Engineer: The target is 5-formyltetrahydrofolate cyclo-ligase from Verrucomicrobiota, or possibly one domain of it: MCTLLEQQAIWQEAEAVLFYLPAGTEPDIAPLLTKALSEGKTVAIPRYVSEQNYYEARRIKDSEHDVVPGQFSMREPHPGCALVALNQLDLALVPGVGFDLNGCRLGRGQGYYDRLLAQVPGHKCGIAFEWQIVKEIPWEPHDIRLNSILTPTRWHIVVS

The starting design is a 64-residue minibinder: MSEQEILNIAYYEILEEYLELKKRNKKVSKKAFEELKEKYLKKYGKPGFIEKIKELFEKLKESN

The two are predicted to dock like this:
Amino acid sequence: MCTLLEQQAIWQEAEAVLFYLPAGTEPDIAPLLTKALSEGKTVAIPRYVSEQNYYEARRIKDSEHDVVPGQFSMREPHPGCALVALNQLDLALVPGVGFDLNGCRLGRGQGYYDRLLAQVPGHKCGIAFEWQIVKEIPWEPHDIRLNSILTPTRWHIVVS
Amino acid sequence: MSEQEILNIAYYEILEEYLELKKRNKKVSKKAFEELKEKYLKKYGKPGFIEKIKELFEKLKESN
């Protein structure tokens, strides 16, 4: 799946990319993160700010030293990492519990991640295993719609 | 069929059935959720699968 994205203009032209740190049933995009760092792209990771119930994005330069244990058994960027302005993010690699081919996503929790993504102007690519692609995710007006979905076997462009 | 292929089938079935229930009732009731969980733990639950299936159900519960 990493090779499929690396061939696309949205990857090749992106200068600042929002990544996720894989957990459980999420696809492991570590090779793609390593590639982004080697190409000199800004790599940003979400960090949940529990006091205000929102996500911020922080730049990492070294996945081993800039990543620490976070809330809910999830890893996050070290608090000392520099903030990245969300409006600078060209590409977001988006995890989810499930996806449909209309760009709808079943996320986790109370929509805090959707609020983060609403502030990102760049291309939003859902990262999924094939089993996470379902017939239909119930759509709600405040949900963020993805621009594409990447699986191990295909890159699907969402057509509106 | 490999064990990972069997687990992926279980994941897909769980996800599709959960979403079908969610379409009927904006939110899956606690009773319906637990019944779905017990159904799939019985159907696919073996050493190595149990914790992975439970992990998916925890993610679905957070989404509910």
């Amino acid at each position: 799946m990493c090779t499929l994205l690396e061939q696309q203009a949205i990857w090749q032209e992106a200068e600042a990319v929002l990544f996720y740190l894989p957990a459980g049933t999420e696809p492991d995009i570590a090779p793609l993160l390593t590639k982004a760092l080697s190409e000199g792209k800004t790599v940003a990771i979400p960090r949940y700010v529990s006091e205000q119930n929102y996500y911020e994005a922080r730049r990492i330069k070294d996945s081993e030293h800039d990543v620490v244990p976070g809330q809910f058994s999830m890893r996050e960027p070290h608090p000392g990492c520099a903030l990245v302005a969300l409006n600078q993010l060209d590409l977001a690699l988006v995890p989810g519990v499930g996806f449909d081919l209309n760009g709808c996503r079943l996320g986790r929790g109370q929509g805090y991640y959707d609020r983060l993504l609403a502030q990102v102007p760049g291309h939003k690519c859902g990262i999924a295993f094939e089993w996470q692609i379902v017939k239909e995710i119930p759509w709600e007006p405040h949900d963020i719609r993805l621009n594409s979905i990447l699986t191990p076997t295909r890159w699907h462009i969402v057509v509106s | 069929m490999s064990e990972q292929e069997i687990l992926n089938i279980a994941y897909y079935e769980i996800l599709e059935e959960y979403l079908e229930l969610k379409k009927r009732n904006k939110k899956v009731s606690k009773k319906a959720f637990e019944e779905l969980k017990e159904k799939y733990l019985k159907k696919y639950g073996k050493p190595g699968f149990i914790e992975k299936i439970k992990e998916l159900f925890e993610k679905l519960k957070e989404s509910n």

How does it sit?

Analyst: The binder's first helix lies along the target's Trp131, Gln132 and Val134, reaching the loop from Lys135 to Ile137. Its third helix meets the target's Trp131, Ala23 and Thr25, and the stretch from Leu106 to Arg108. All the structures and binding changes here are computed predictions, with nothing measured.

Engineer: The first trial is Tyr12Phe. The binder's Tyr12 rests against the target's Trp131.

Analyst: Computed binding hardly moves, so the starting design remains the template, the best design so far and the base for each trial. Phe12 touches Trp131 and Val134, while the binder's Leu15 loses Trp131 and its Lys59 gains the target's Arg108. The tyrosine hydroxyl seems dispensable.

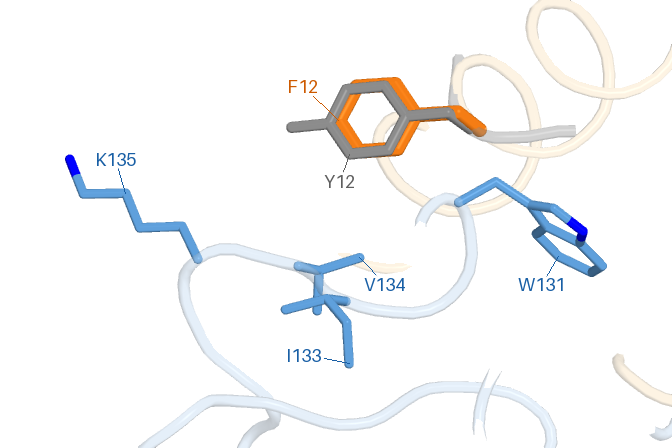
Tyr12Phe near the target's Trp131 and Val134, with the old side chain gray, the new one orange and target residues blue. Throughout, dashed lines are the polar contacts of just the one model drawn; a bond that most other predictions lack is treated as absent in the text.

Engineer: What about Leu19Asn? That leucine lies against the target's Val134 and Ile137.

Analyst: The variant is far less likely to bind, by the model, and has no reliable pose. A polar amide is probably a poor partner for those two hydrophobic side chains.

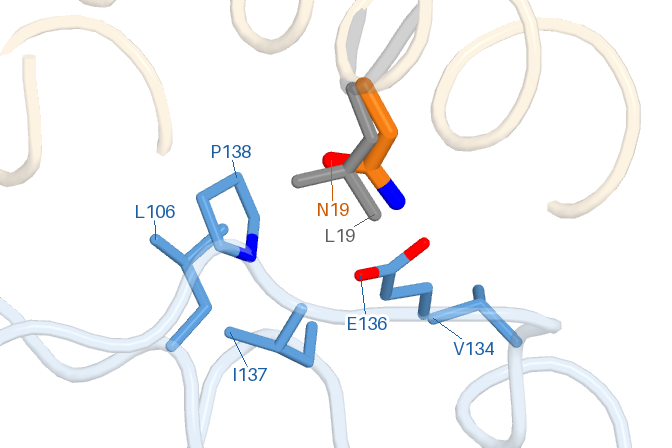
Leu19Asn, laid onto the template's pose, near the target's Val134 and Ile137.

Engineer: Tyr11Ile replaces a ring that touches the target's Thr25 and Trp131.

Analyst: Computed binding goes down, and the binder's placement becomes uncertain. Isoleucine is hydrophobic, but may lack the reach and flat face to meet both residues.

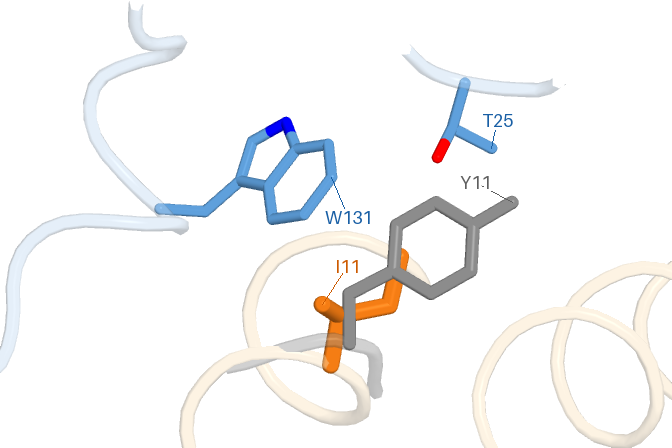
Tyr11Ile beside the target's Thr25 and Trp131.

Engineer: And Ser63Asn? The serine touches the target's Leu106 and hydrogen-bonds to the backbone of Gly107.

Analyst: It is about as likely to bind, by the model, and the template stays. Asn63 preserves both interactions, which may explain the tie. Elsewhere, the binder's Leu19 picks up Leu106, and its Lys23 stops packing against the target's Glu136.

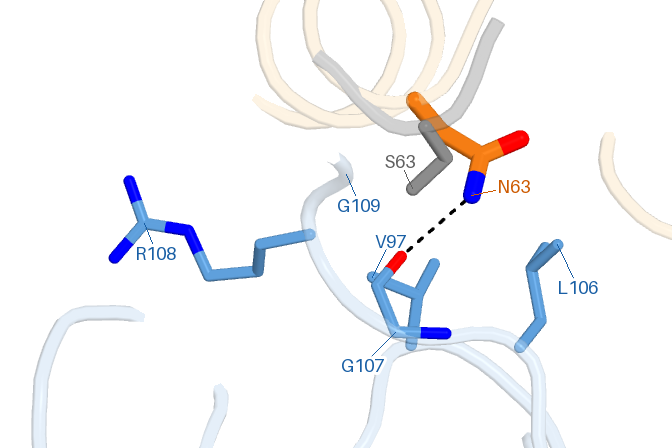
Ser63Asn near the target's Leu106 and Gly107.

Engineer: Lys23 packs against the target's Glu136 and forms a salt bridge with it. How does Lys23Gln fare?

Analyst: Computed binding goes down sharply, with no dependable pose. Glutamine can hydrogen-bond but is neutral, so the pairing of opposite charges is probably what matters.

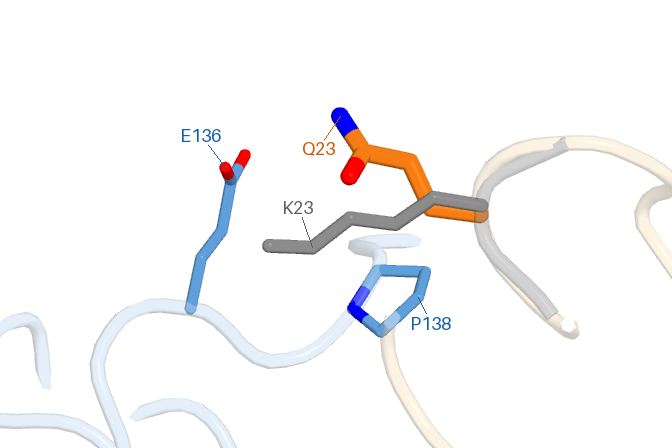
Lys23Gln, laid onto the template's pose, near the target's Glu136 and Pro138.

Engineer: Leu19Asp returns to the leucine on the target's Val134 and Ile137.

Analyst: This variant is much less likely to bind, by the model, which cannot place it confidently. Burying a carboxylate against nonpolar groups means stripping away its water, a likely cost here.

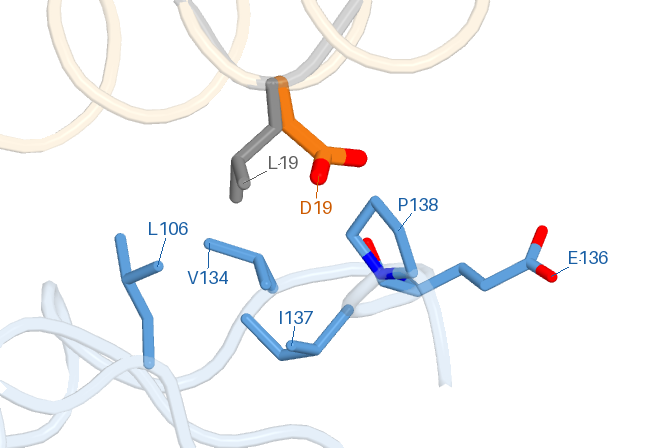
Leu19Asp, laid onto the template's pose, near the target's Val134, Glu136 and Ile137.

Engineer: Take Glu16Arg. The glutamate lies against the target's Val134 and Lys135, hydrogen-bonding to the lysine's backbone.

Analyst: There is a large drop in computed binding, and no trustworthy pose. Arginine's side chain cannot accept a hydrogen bond from a backbone NH as glutamate's can, and its positive charge may also be unwelcome beside Lys135.

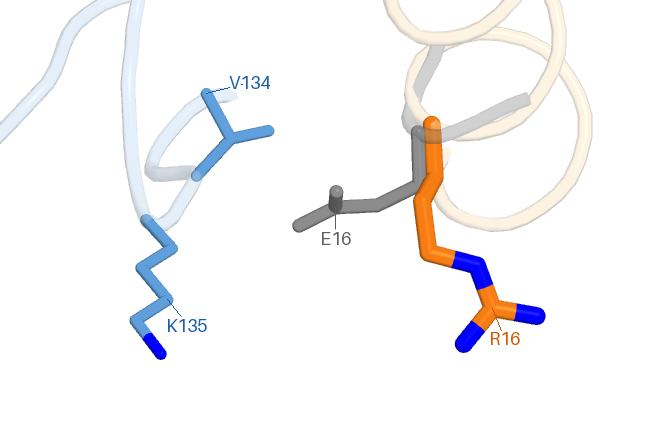
Glu16Arg beside the target's Val134 and Lys135.

Engineer: What does Tyr11Val do, where the tyrosine meets the target's Thr25 and Trp131?

Analyst: It makes the design less likely to bind, by the model, and leaves the pose in doubt. Like isoleucine, valine is short and branches near the backbone, so neither seems able to stand in for the ring.

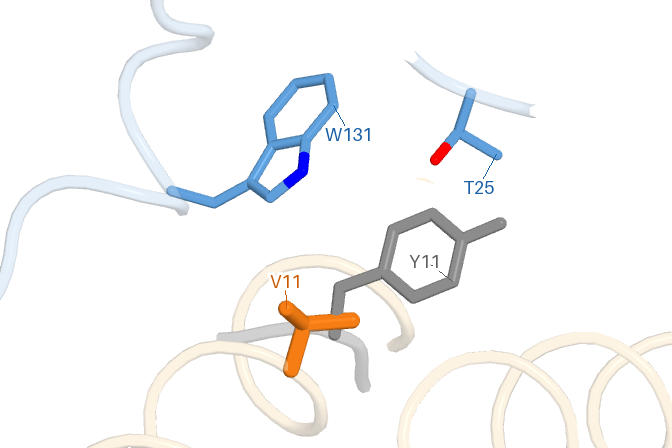
Tyr11Val beside the target's Thr25 and Trp131.

Engineer: Next is Leu15Tyr. In the template, Leu15 sits against the target's Trp131, Gln132 and Val134.

Analyst: Computed binding goes down steeply, and no convincing arrangement emerges. This position is central to the interface, where a long, rigid ring may simply not fit.

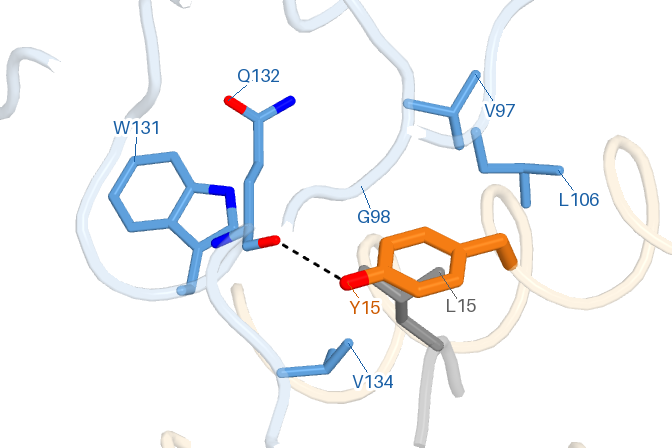
Leu15Tyr among the target's Val97, Trp131, Gln132 and Val134.

Engineer: Ser63Leu swaps out the serine that touches the target's Leu106 and bonds to Gly107's backbone.

Analyst: Computed binding is essentially level, so it isn't adopted. Leu63 gives up the hydrogen bond but packs against the target's Val97, Leu106 and Arg108. With asparagine also tolerated, this position near the chain's end looks permissive.

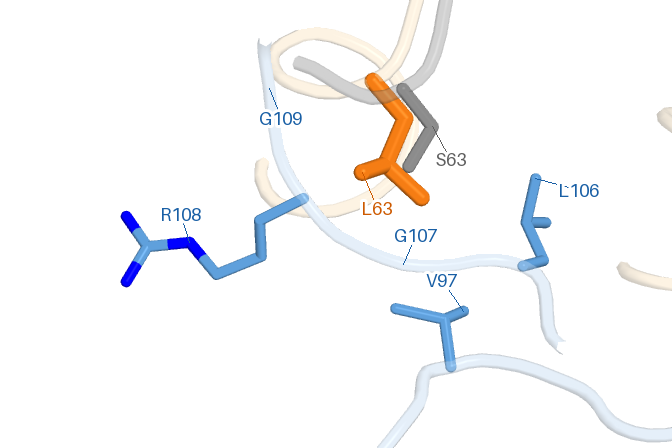
Ser63Leu near the target's Val97, Leu106 and Arg108.

Engineer: How about Leu15Glu, at the leucine touching the target's Trp131, Gln132 and Val134?

Analyst: By the model, it is far less likely to bind, and its position on the target is unresolved. Glutamate is close to leucine in size, so the likely trouble is a charge in largely nonpolar surroundings.

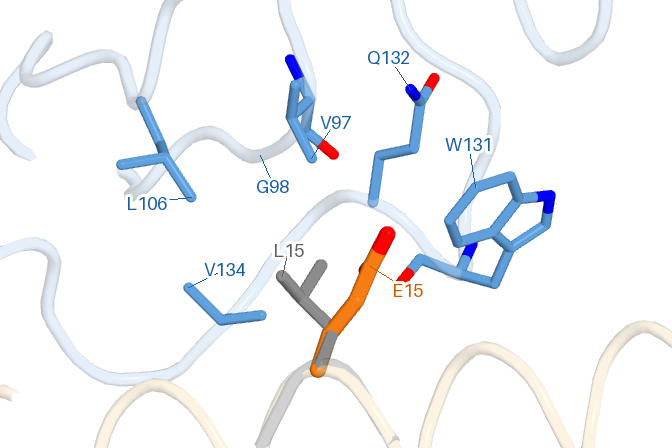
Leu15Glu, laid onto the template's pose, near the target's Trp131, Gln132 and Val134.

Engineer: Leu19Lys puts a positive charge where leucine meets the target's Val134 and Ile137.

Analyst: Computed binding goes down a long way, again without a credible pose. A neutral amide and both charges all fare badly here, which suggests the patch needs a nonpolar partner.

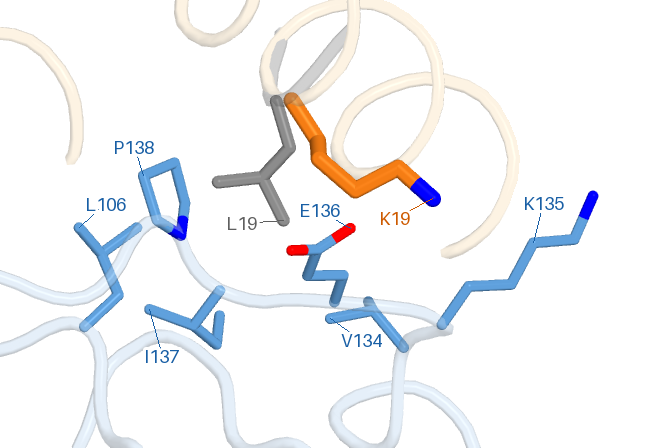
Leu19Lys, laid onto the template's pose, near the target's Val134, Glu136 and Ile137.

Engineer: Tyr40Lys is in the binder's second helix, where the tyrosine has no consistent contact with the target.

Analyst: The design is more likely to bind, by the model, and becomes the template. Lys40 makes no lasting contact either, so the interface doesn't explain the gain.

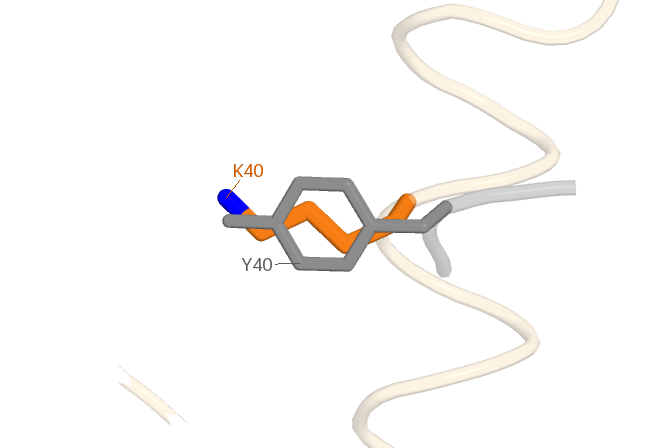
Tyr40Lys, with no target residue close enough to be drawn.

Engineer: Then Tyr12His. In this template, Tyr12 touches the target's Trp131 and Val134.

Analyst: Computed binding goes up greatly, and the replacement joins Tyr40Lys in the template. His12 keeps that packing and hydrogen-bonds to the backbone of the target's Trp131 and Ile133, although the binder's Ser63 loses its bond to Gly107. The gain probably comes from ring nitrogens positioned to meet the backbone, which neither tyrosine nor phenylalanine offers.

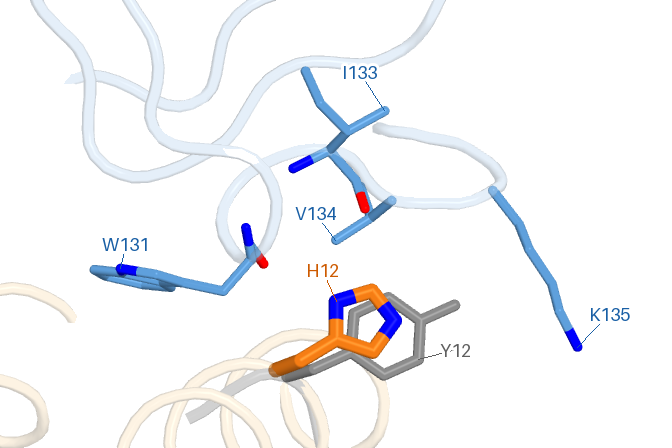
Tyr12His beside the target's Trp131, Ile133 and Val134.

Engineer: Leu15 now lies against the target's Val97, Gln132 and Val134. What happens with Leu15Met?

Analyst: The variant is less likely to bind, by the model. Met15 keeps Val97 and Val134 but trades Gln132 for Trp131, and the binder's Lys59 gains Val97. Together with the tyrosine and glutamate results, this suggests that leucine's compact, branched shape matters as well as its hydrophobicity.

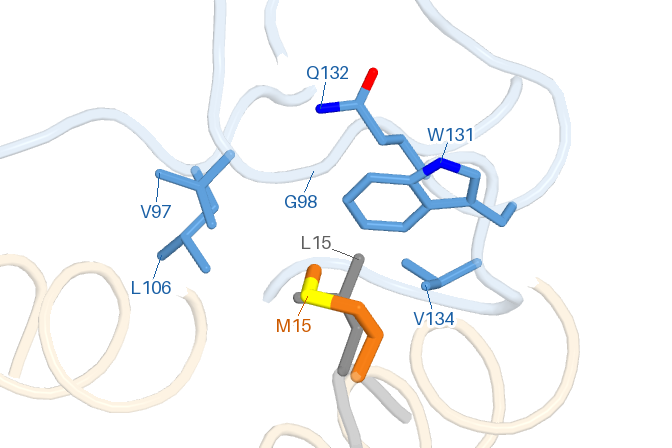
Leu15Met among the target's Val97, Trp131, Gln132 and Val134.

Engineer: Leu60Arg changes a third-helix residue that only grazes the target's Val97 and Leu106.

Analyst: Computed binding goes down heavily. The pose shifts, and Arg60 finds no steady partner. The binder's Phe57 reaches Val97, but its Lys59 loses the hydrogen bond to the target's Thr25, and its Glu62 loses both a salt bridge to Arg108 and a backbone hydrogen bond to Gly109. Leucine may help seat this helix in a way a long, charged side chain cannot.

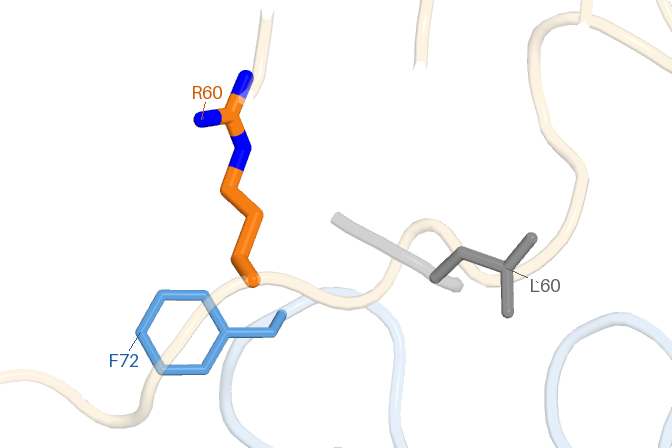
Leu60Arg, with the old binder laid onto the new pose and the target's Phe72 drawn.

Engineer: And Asn8Thr, where the asparagine rests on the target's Trp131?

Analyst: It is much less likely to bind, by the model. Thr8 still touches Trp131, and the binder's Ser63 even regains its bond to Gly107, so the contacts leave the drop unexplained.

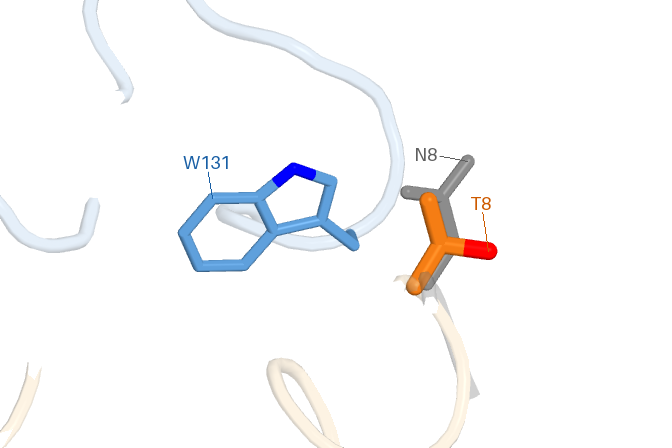
Asn8Thr beside the target's Trp131.

Engineer: Glu16Asp shortens the side chain that packs on the target's Val134 and Lys135 and bonds to Lys135's backbone.

Analyst: Computed binding goes down. Asp16 merely brushes Val134, and the hydrogen bond is gone. Aspartate keeps the charge without the reach, while arginine has length with the opposite charge, so the position appears to need both length and an acceptor.

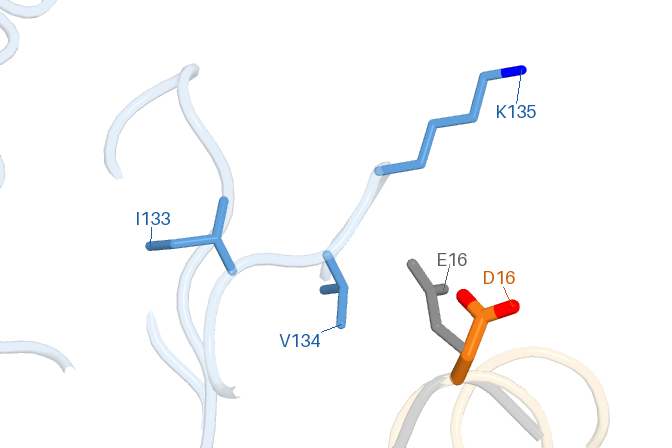
Glu16Asp near the target's Val134 and Lys135.

Engineer: Which design comes out best overall?

Analyst: The one carrying Tyr12His + Tyr40Lys. It is far more likely to bind than the starting design, by the model, and its interface is confidently predicted. Its sequence is: MSEQEILNIAYHEILEEYLELKKRNKKVSKKAFEELKEKKLKKYGKPGFIEKIKELFEKLKESN

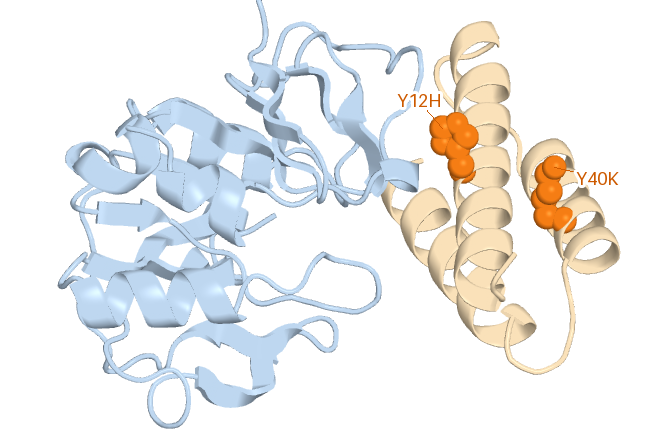
The whole final complex, with the target pale blue, the binder pale orange and the side chains that differ from the start as orange spheres.

Engineer: So what does this target want from a binder?

Analyst: The predictions favor a helix fitted closely along the target's Trp131 to Glu136. On the binder, that means asparagine at 8 and tyrosine at 11 against Trp131, and histidine at 12 bonding to the backbone of Trp131 and Ile133. Leucines at 15 and 19 cover Val134, glutamate at 16 reaches Lys135's backbone, and lysine at 23 pairs with Glu136.

In the third helix, they favor keeping Leu60, which may support Lys59's hold on the target's Thr25 and Glu62's on Arg108. Position 63 tolerates serine, asparagine or leucine, and lysine is preferred to tyrosine at 40 for reasons that remain unclear.

They weigh against polar or charged side chains at 19, a charge, ring or methionine at 15, and short branched residues at 8 or 11. They also disfavor shortening the side chain or reversing the charge at 16, removing the charge at 23, and placing arginine at 60.